Nanobody Design Against a Bacterial PadR Family Regulator

A proline at the start of a helix marks the site on this bacterial PadR family transcriptional regulator, with two strands and a polar loop nearby. The binder is a nanobody of 121 residues. All structures and binding effects described here are model predictions, and experiments might show something different.

Target sequence: MPKVTISKPRSFGNVEKFIEPCILLLLSKDSSHGYGLMDGLGKHCGHNVDIGNLYRTLRKMEKNKWIVSDWQKNKIGPDKRTYKISPNGVTILHEAASSLKTAQRLLSRFRNGYNRIYDNGVTV

Starting nanobody: QVQLQESGGGLVQAGGSLRLSCAASGRTSDFIFMGWYRQAPGKERELVATIYSDGTELYADSVRGRFTIARDNAKNTVYLQMNSLNPEDTAVYYCNALDRARGGTPLRPYWGQGTQVTVSS

In silico complex, binder last:
């Protein structure tokens, strides 16, 4: 009875889960459509997200009322779904920024403690 | 610094109408959105309506069809036309606005001081 165990490296402090705050940050500057958000996530937040996962995330965020969308009436070409930050989304963005500041401080304390004990010779 | 000043509140009989105004003064800004919240005694502040710079309008379900939001960009003013008012609309109404981020300026909503709306039966 062979059991295939797919092993992933354990990730502590999973930064990939901050995609939603990055979407809110991008939309706080201007509205965008899905492909614009995918490009912005890569360029400004370092997130490599496929378009299917992005749309699932956007749907979740819209269900939570953090963002809204509308089919933009285009004069030329097909209509596009345009996303905008909502007033509730602004509240969530600021809460995420505060939480991330706290997480940054805690990560620094851990890394300093580790280096003090094991003296790897690398300081960042 | 932006300041928001509400006006137009007051006492009105059920079924009546009021129009609220909110003028932004100080540094002129390109607001991402302007809008209205309200807070009844003993309740949490709730969203009423929001209008975005591209003209998109959002409404709470409780006011959809009765309230209309509009903005006059030349005057940096947002209006809330409130029709078919009922006593449940009694609250302090607060204007808010979100300015676009600029160097050194935090991305924070601005809030007015509030204007009382009272709907009597």
């Amino acid at each position: 009875m062979p059991k295939v165990t797919i092993s992933k490296p354990r990730s502590f402090g999973n930064v990939e889960k901050f995609i939603e705050p990055c979407i809110l940050l991008l939309l706080s500057k201007d509205s965008s459509h899905g492909y614009g958000l995918m490009d912005g996530l890569g360029k400004h937040c370092g997130h490599n997200v496929d378009i299917g996962n992005l749309y699932r995330t956007l749907r979740k965020m819209e269900k939570n009322k953090w963002i809204v969308s509308d089919w933009q009436k285009n004069k030329i070409g097909p209509d596009k779904r345009t996303y905008k930050i909502s007033p509730n989304g602004v509240t969530i963005l600021h809460e995420a920024a505060s939480s991330l500041k706290t997480a940054q401080r805690l990560l620094s304390r851990f890394r300093n403690g580790y280096n003090r004990i094991y003296d790897n010779g690398v300081t960042v | 610094q932006v300041q928001l000043q509400e006006s137009g509140g007051g006492l009105v009989q059920a079924g009546g109408s009021l129009r609220l105004s909110c003028a932004a003064s100080g540094r002129t800004s390109d607001f991402i959105f302007m809008g209205w919240y309200r807070q009844a005694p003993g309740k949490e502040r709730e969203l009423v309506a929001t209008i975005y710079s591209d003209g998109t309008e959002l409404y709470a379900d409780s006011v959809r069809g009765r309230f209309t939001i509009a903005r006059d960009n030349a005057k940096n003013t947002v209006y809330l036309q409130m029709n078919s008012l009922n006593p449940e609309d009694t609250a302090v109404y607060y204007c808010n606005a979100l300015d676009r981020a600029r160097g050194g300026t935090p991305l924070r909503p601005y809030w007015g001081q509030g204007t009382q709306v009272t709907v009597s039966s």

Residues are numbered sequentially along each chain, not by an antibody scheme. At the outset, the nanobody's Phe33 and Tyr37 rest on target Pro87, its CDR2 loop lies against target Val68 and Lys84, and its CDR3 loop reaches target Lys29, Val90 and His94. Each design mutates the best nanobody so far, the incumbent, and is compared with it.

Design 1 makes the mutation R100K in CDR3, where the arginine hydrogen bonds to the backbone of target Lys29. The change is predicted to be neutral, and the starting nanobody remains the incumbent. The lysine has no lasting contact with the target, which suggests that the hydrogen bond contributes little.

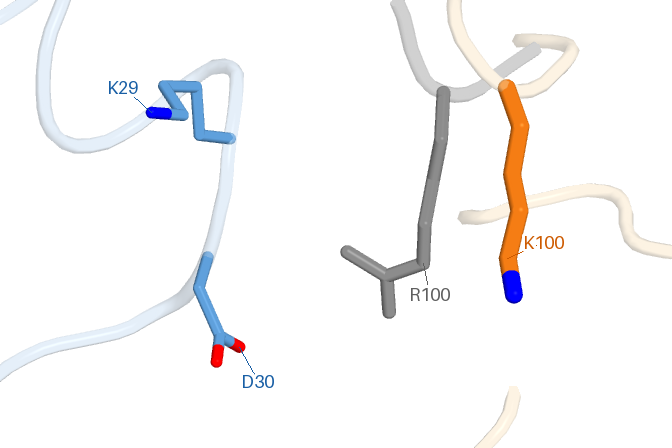
R100K near target Lys29 and Asp30, with the old side chain in gray, the new one in orange and target residues in blue. Each close-up shows one of several predicted models, with close polar atoms joined by dashes; the text counts only contacts that most of the models share.

Design 2 is Y52R+L107I. In CDR2, Tyr52 lies against target Lys84 and hydrogen bonds to the backbone of Ile85; in CDR3, the backbone of Leu107 hydrogen bonds to target His94. Predicted affinity decreases, and the pair is dropped. No reliable binding pose emerges. Arginine beside a target lysine may be repelled, but the mutations' effects cannot be separated.

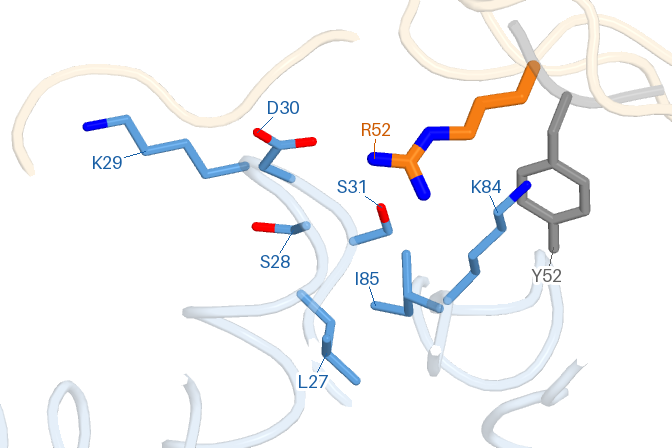
Y52R with target Leu27 through Ser31, Lys84 and Ile85.

Design 3 introduces I32R in CDR1, where the isoleucine only grazes target Ser28. This is predicted to stabilize the complex, and the design becomes the incumbent. Arg32 hydrogen bonds to the backbone of target Leu27 and Ser28 and lies against Asp30. Its long side chain and hydrogen bond donors plausibly suit the exposed carbonyls at this helix end. Elsewhere, nanobody Tyr37, Leu47 and Asp61 gain contacts with target Asn88, Pro87 and Lys65, respectively, while Leu98 leaves target Val90.

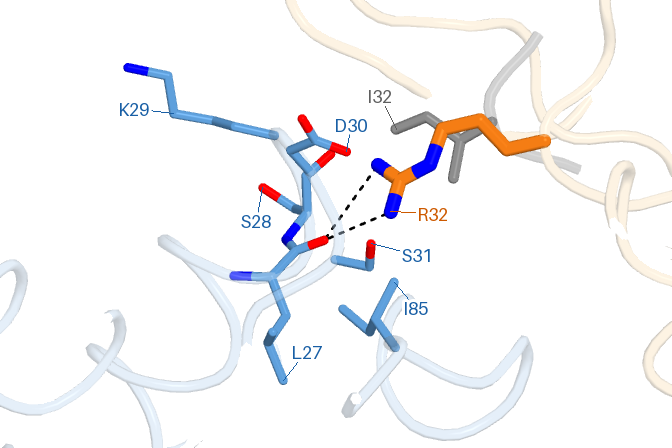
I32R beside target Leu27 through Ser31 and Ile85.

Design 4 tests R32H, replacing the arginine that bonds to target Leu27 and Ser28. The mutation is expected to reduce affinity, so arginine stays. Histidine keeps the bond to Leu27 and touches Ser28 and Asp30, but loses the bond to Ser28. A shorter side chain with fewer donors probably bridges these carbonyls less well, although contacts elsewhere also change.

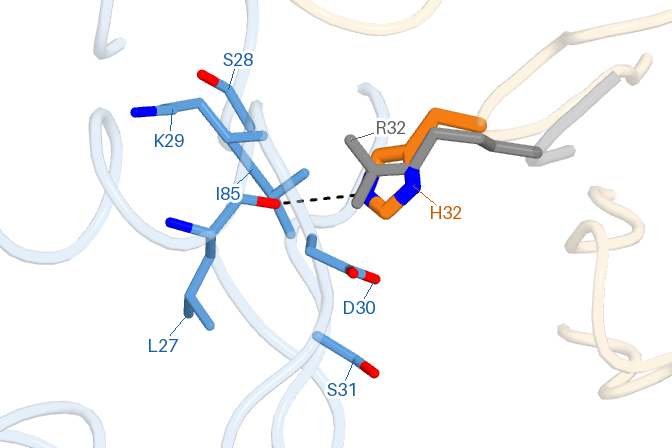
R32H beside target Leu27 through Ser31 and Ile85.

Design 5 combines T56L+P109F. In the incumbent, Thr56 of CDR2 hydrogen bonds to target Asp70, and Pro109 of CDR3 touches target Val90. Predicted affinity increases, and both mutations are carried forward. Leu56 rests against target Asp70 and Lys84, while Phe109 covers Pro87 as well as Val90. Nanobody Ala101 also meets target Lys29, and the salt bridge to target Lys65 disappears. Broader nonpolar packing is a likely explanation, though neither mutation can be credited alone.

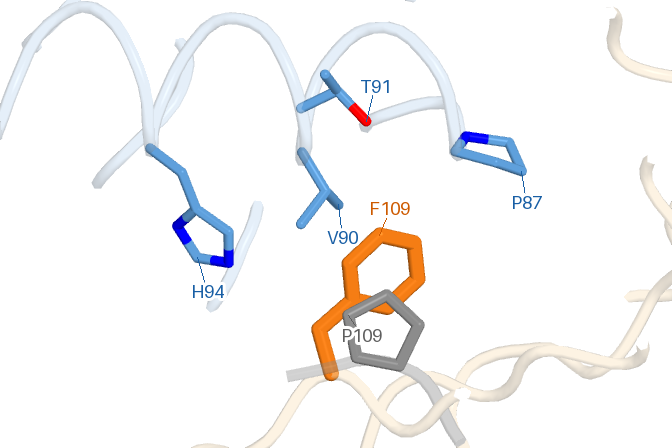
P109F beside target Pro87, Val90, Thr91 and His94.

Design 6 is F33L+L56M. Phe33 of CDR1 covers target Ser86, Pro87 and Val90, and Leu56 touches target Asp70 and Lys84. The pair is predicted to destabilize the complex severely and is discarded. Met56 keeps the leucine's contacts and adds target Val68, whereas Leu33 retains only Pro87. The shrunken contact at position 33 is therefore the more likely cause.

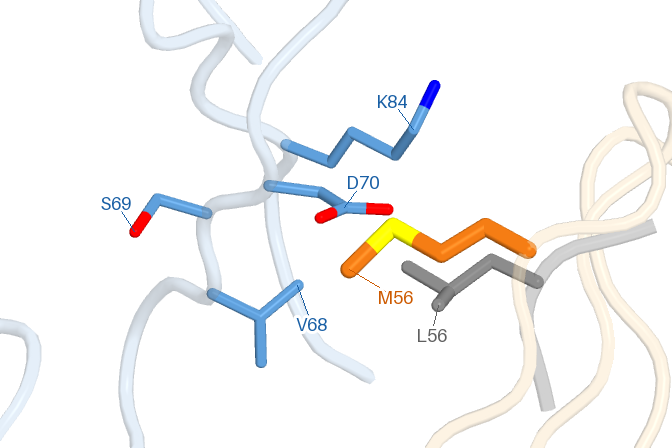
L56M beside target Val68, Ser69, Asp70 and Lys84.

Design 7 brings together T28I+F31L+R100K+L107I. Thr28 and Phe31 in CDR1 have no persistent target contact, nor by now does Arg100, while Leu107 touches target Ser28. The set is predicted to be beneficial and yields a new incumbent. Ile107 still touches Ser28, the other new side chains remain free of the target, and framework Leu47 gains a contact with target Asn88. These contacts do not readily explain the gain, and no single mutation can claim it.

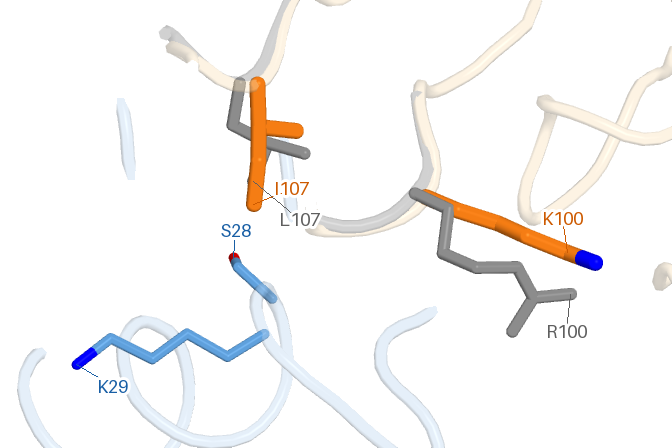
L107I and R100K near target Ser28 and Lys29.

Design 8 applies F33L alone, at a ring that now spans target Ser86 and Pro87. Predicted affinity decreases sharply, and phenylalanine is retained. Leucine again touches only Pro87. Hydrophobicity is evidently not enough: a broad, flat ring probably fits this surface better than a branched chain. The result also supports the reading of design 6.

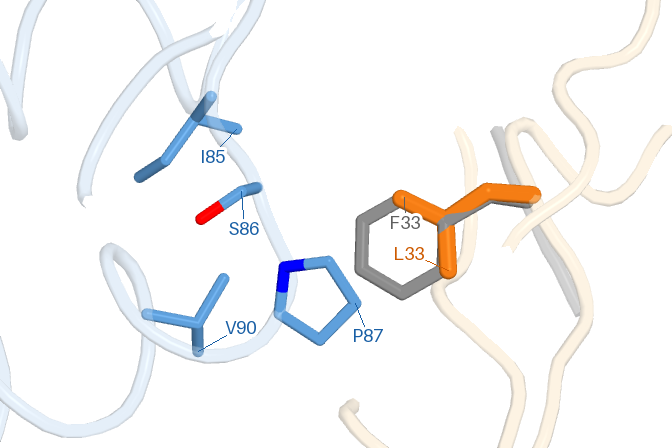
F33L beside target Ile85, Ser86, Pro87 and Val90.

Design 9 is R32H+F33Y+Y52D+L56Y. Arg32 bonds to target Leu27 and Ser28, Phe33 covers Ser86 and Pro87, Tyr52 contacts Val68, Lys84 and Ile85, and Leu56 touches Asp70 and Lys84. The combination is expected to reduce affinity greatly and is rejected. The nanobody shifts: His32 moves to target Lys29 and Asp30, Tyr33 to Lys84 and Ile85, and Tyr56 to Gln72. Asp52 hydrogen bonds to target Ser31 and forms a salt bridge with Lys84, but Tyr37 loses its hydrogen bonds to target Pro87 and Asn88. The new polar contacts apparently cannot compensate for the original fit.

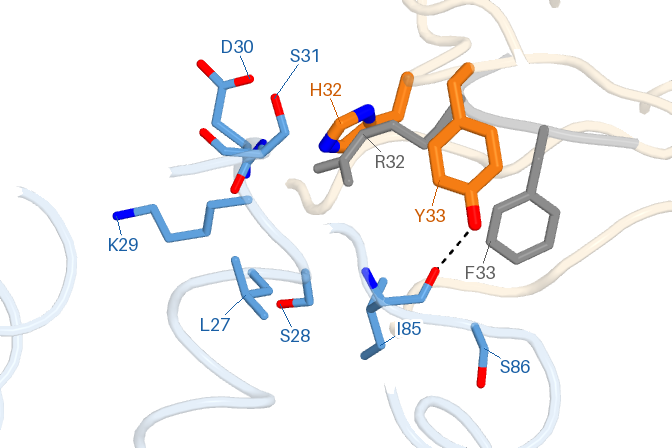
R32H and F33Y with target Leu27 through Ser31, Ile85 and Ser86.

Design 10 places E57L in CDR2, at a glutamate with no regular target contact. Predicted affinity is essentially unchanged, and the incumbent stands. Leucine makes no contact either, so the added hydrophobic surface presumably has nothing to bury against.

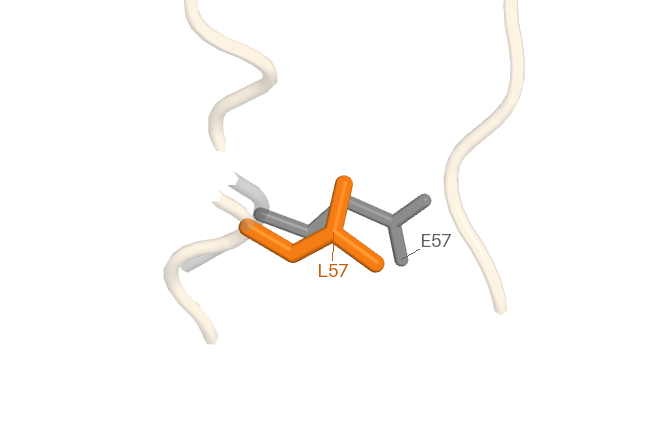
E57L, with no target residue close enough to be drawn.

Design 11 makes T105E in CDR3, where the threonine does not engage the target. The effect is predicted to be neutral, and the mutation is not kept. Glu105 finds no partner, which probably explains the result, while nanobody Ile107 merely trades target Ser28 for Lys29.

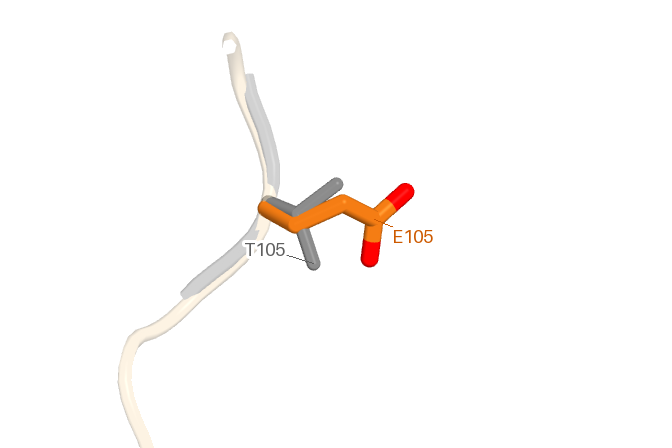
T105E, with no target residue near enough to appear.

Design 12 is Y52Q, at the tyrosine that lies against target Val68 and Lys84 and bonds to the Ile85 backbone. The mutation is predicted to be strongly deleterious and is dropped. The nanobody has no dependable pose. Glutamine can donate a hydrogen bond, so the tyrosine's value likely lies in combining that ability with the reach and packing of a rigid ring.

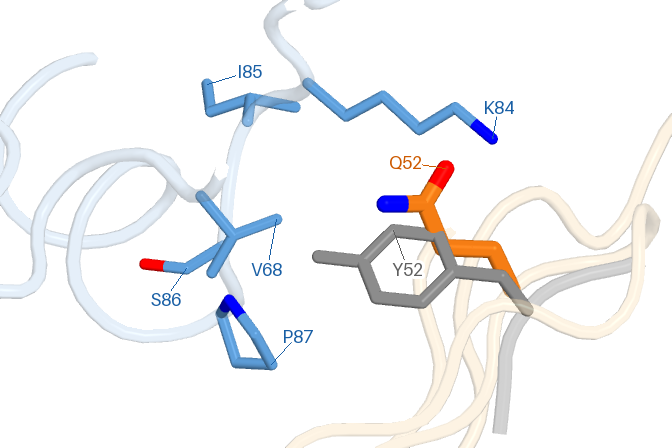
Y52Q with target Val68 and Lys84 through Pro87.

Design 13 pairs F33V+L98F. Phe33 covers target Ser86 and Pro87, and Leu98 of CDR3 is once again touching target Val90. A large decrease in predicted affinity follows, leaving the incumbent in place. The complex cannot be modelled with confidence. Losing the ring at position 33 may be sufficient, as in design 8, so the effect of Phe98 is unresolved.

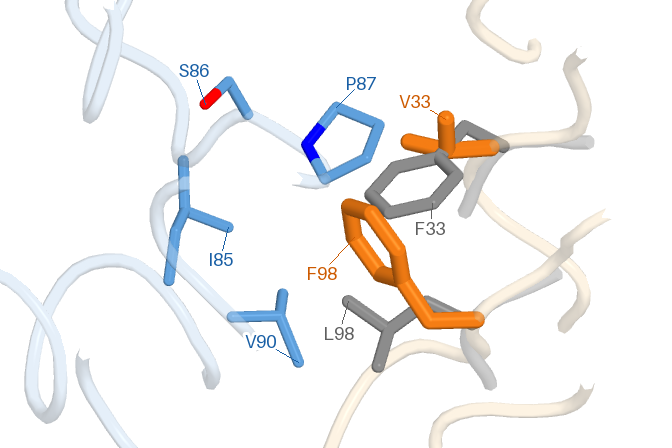
L98F and F33V with target Ile85, Ser86, Pro87 and Val90.

Design 14 joins E57L+T105E, at positions that both lack steady contact with the target. No appreciable change in affinity is predicted, and neither mutation is adopted. Both new side chains stay clear of the interface, consistent with their separate results.

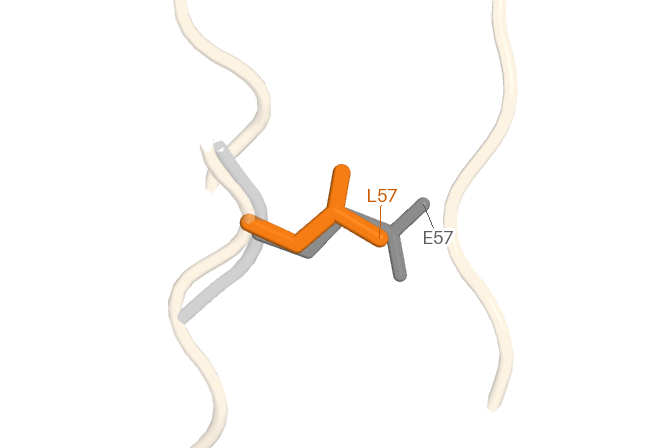
E57L, with no target residue within drawing range.

Design 15 is R32W+Y52T, replacing the residues that bond to the target backbone at Leu27 and Ser28 and at Ile85. The pair is predicted to destabilize the complex greatly and is set aside. Trp32 lies against target Asp30, Lys84 and Ile85, while Thr52 just brushes Val68. Nanobody Phe33 gains contacts along the target strands, but Asp54 loses its salt bridge to target Lys84, and Tyr37 and Leu47 lose contacts with Pro87. The added packing seems a poor substitute for the lost polar anchors.

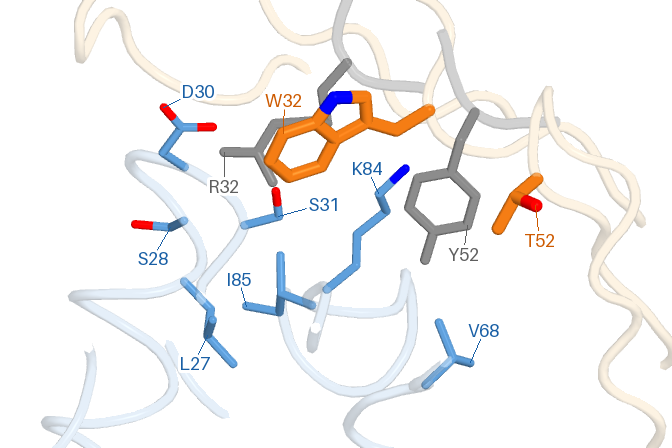
R32W and Y52T with target Leu27, Ser28, Asp30, Ser31, Val68, Lys84 and Ile85.

Design 16 combines F33Y+T50I+D54N+L58F. Phe33 and Thr50 both touch target Pro87, Asp54 forms the salt bridge with target Lys84, and Leu58 rests on target Val68. These mutations are expected to reduce affinity markedly, and none is kept. No trustworthy pose is found. Crowding by larger side chains or loss of the negative charge could be responsible, but the causes cannot be separated.

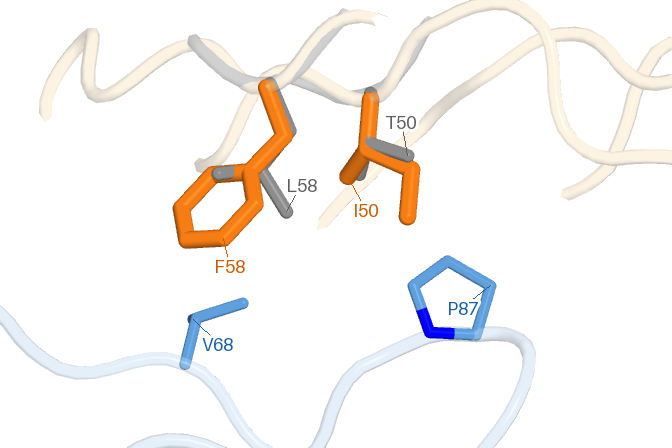
L58F and T50I laid onto the incumbent's pose, beside target Val68 and Pro87.

Design 17 makes Y52V+I107V. Tyr52 contacts target Val68, Lys84 and Ile85, and Ile107 touches target Ser28. Predicted affinity decreases steeply, so the incumbent is retained. Again the binding pose is uncertain. Valine offers neither the ring nor the hydroxyl of tyrosine, a likely cause given design 12, although Val107 may contribute.

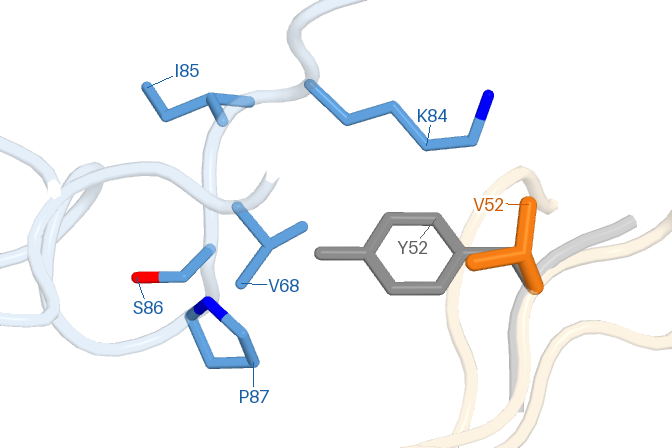
Y52V laid onto the incumbent's pose, with target Val68 and Lys84 through Pro87.

The best nanobody overall is design 7, which carries T28I+F31L+I32R+T56L+R100K+L107I+P109F. Its predicted affinity is far higher than that of the starting nanobody, and its interface is modelled with moderate confidence.

Final nanobody: QVQLQESGGGLVQAGGSLRLSCAASGRISDLRFMGWYRQAPGKERELVATIYSDGLELYADSVRGRFTIARDNAKNTVYLQMNSLNPEDTAVYYCNALDKARGGTPIRFYWGQGTQVTVSS

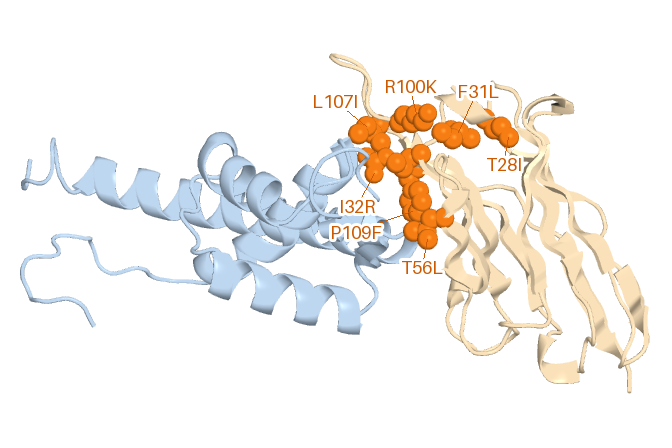
The whole final complex, with the target in pale blue, the nanobody in pale orange and side chains that differ from the start as orange spheres.

For this target, the predictions favor a binder that surrounds Pro87 and anchors to nearby backbone. Nanobody Phe33 supplies a flat ring over target Ser86 and Pro87, joined at the proline by Tyr37, Leu47, Thr50 and Phe109. Tyr37 also hydrogen bonds to target Pro87 and Asn88, and Phe109 extends to Val90 and His94. Along the target strands, the favored arrangement has tyrosine at nanobody position 52, packing and bonding to backbone, with Asp54 paired to target Lys84 and leucines at 56 and 58. At position 32, arginine is preferred for reaching the backbone of target Leu27 and Ser28. Of these, Arg32, Phe33 and Tyr52 have the support of single mutations; the rest are inferred from contacts or combined changes. The predictions argue against replacing Phe33 or Tyr52 or exchanging Arg32 for a shorter side chain, and they show no benefit from the substitutions at 57 and 105, which lie outside the interface.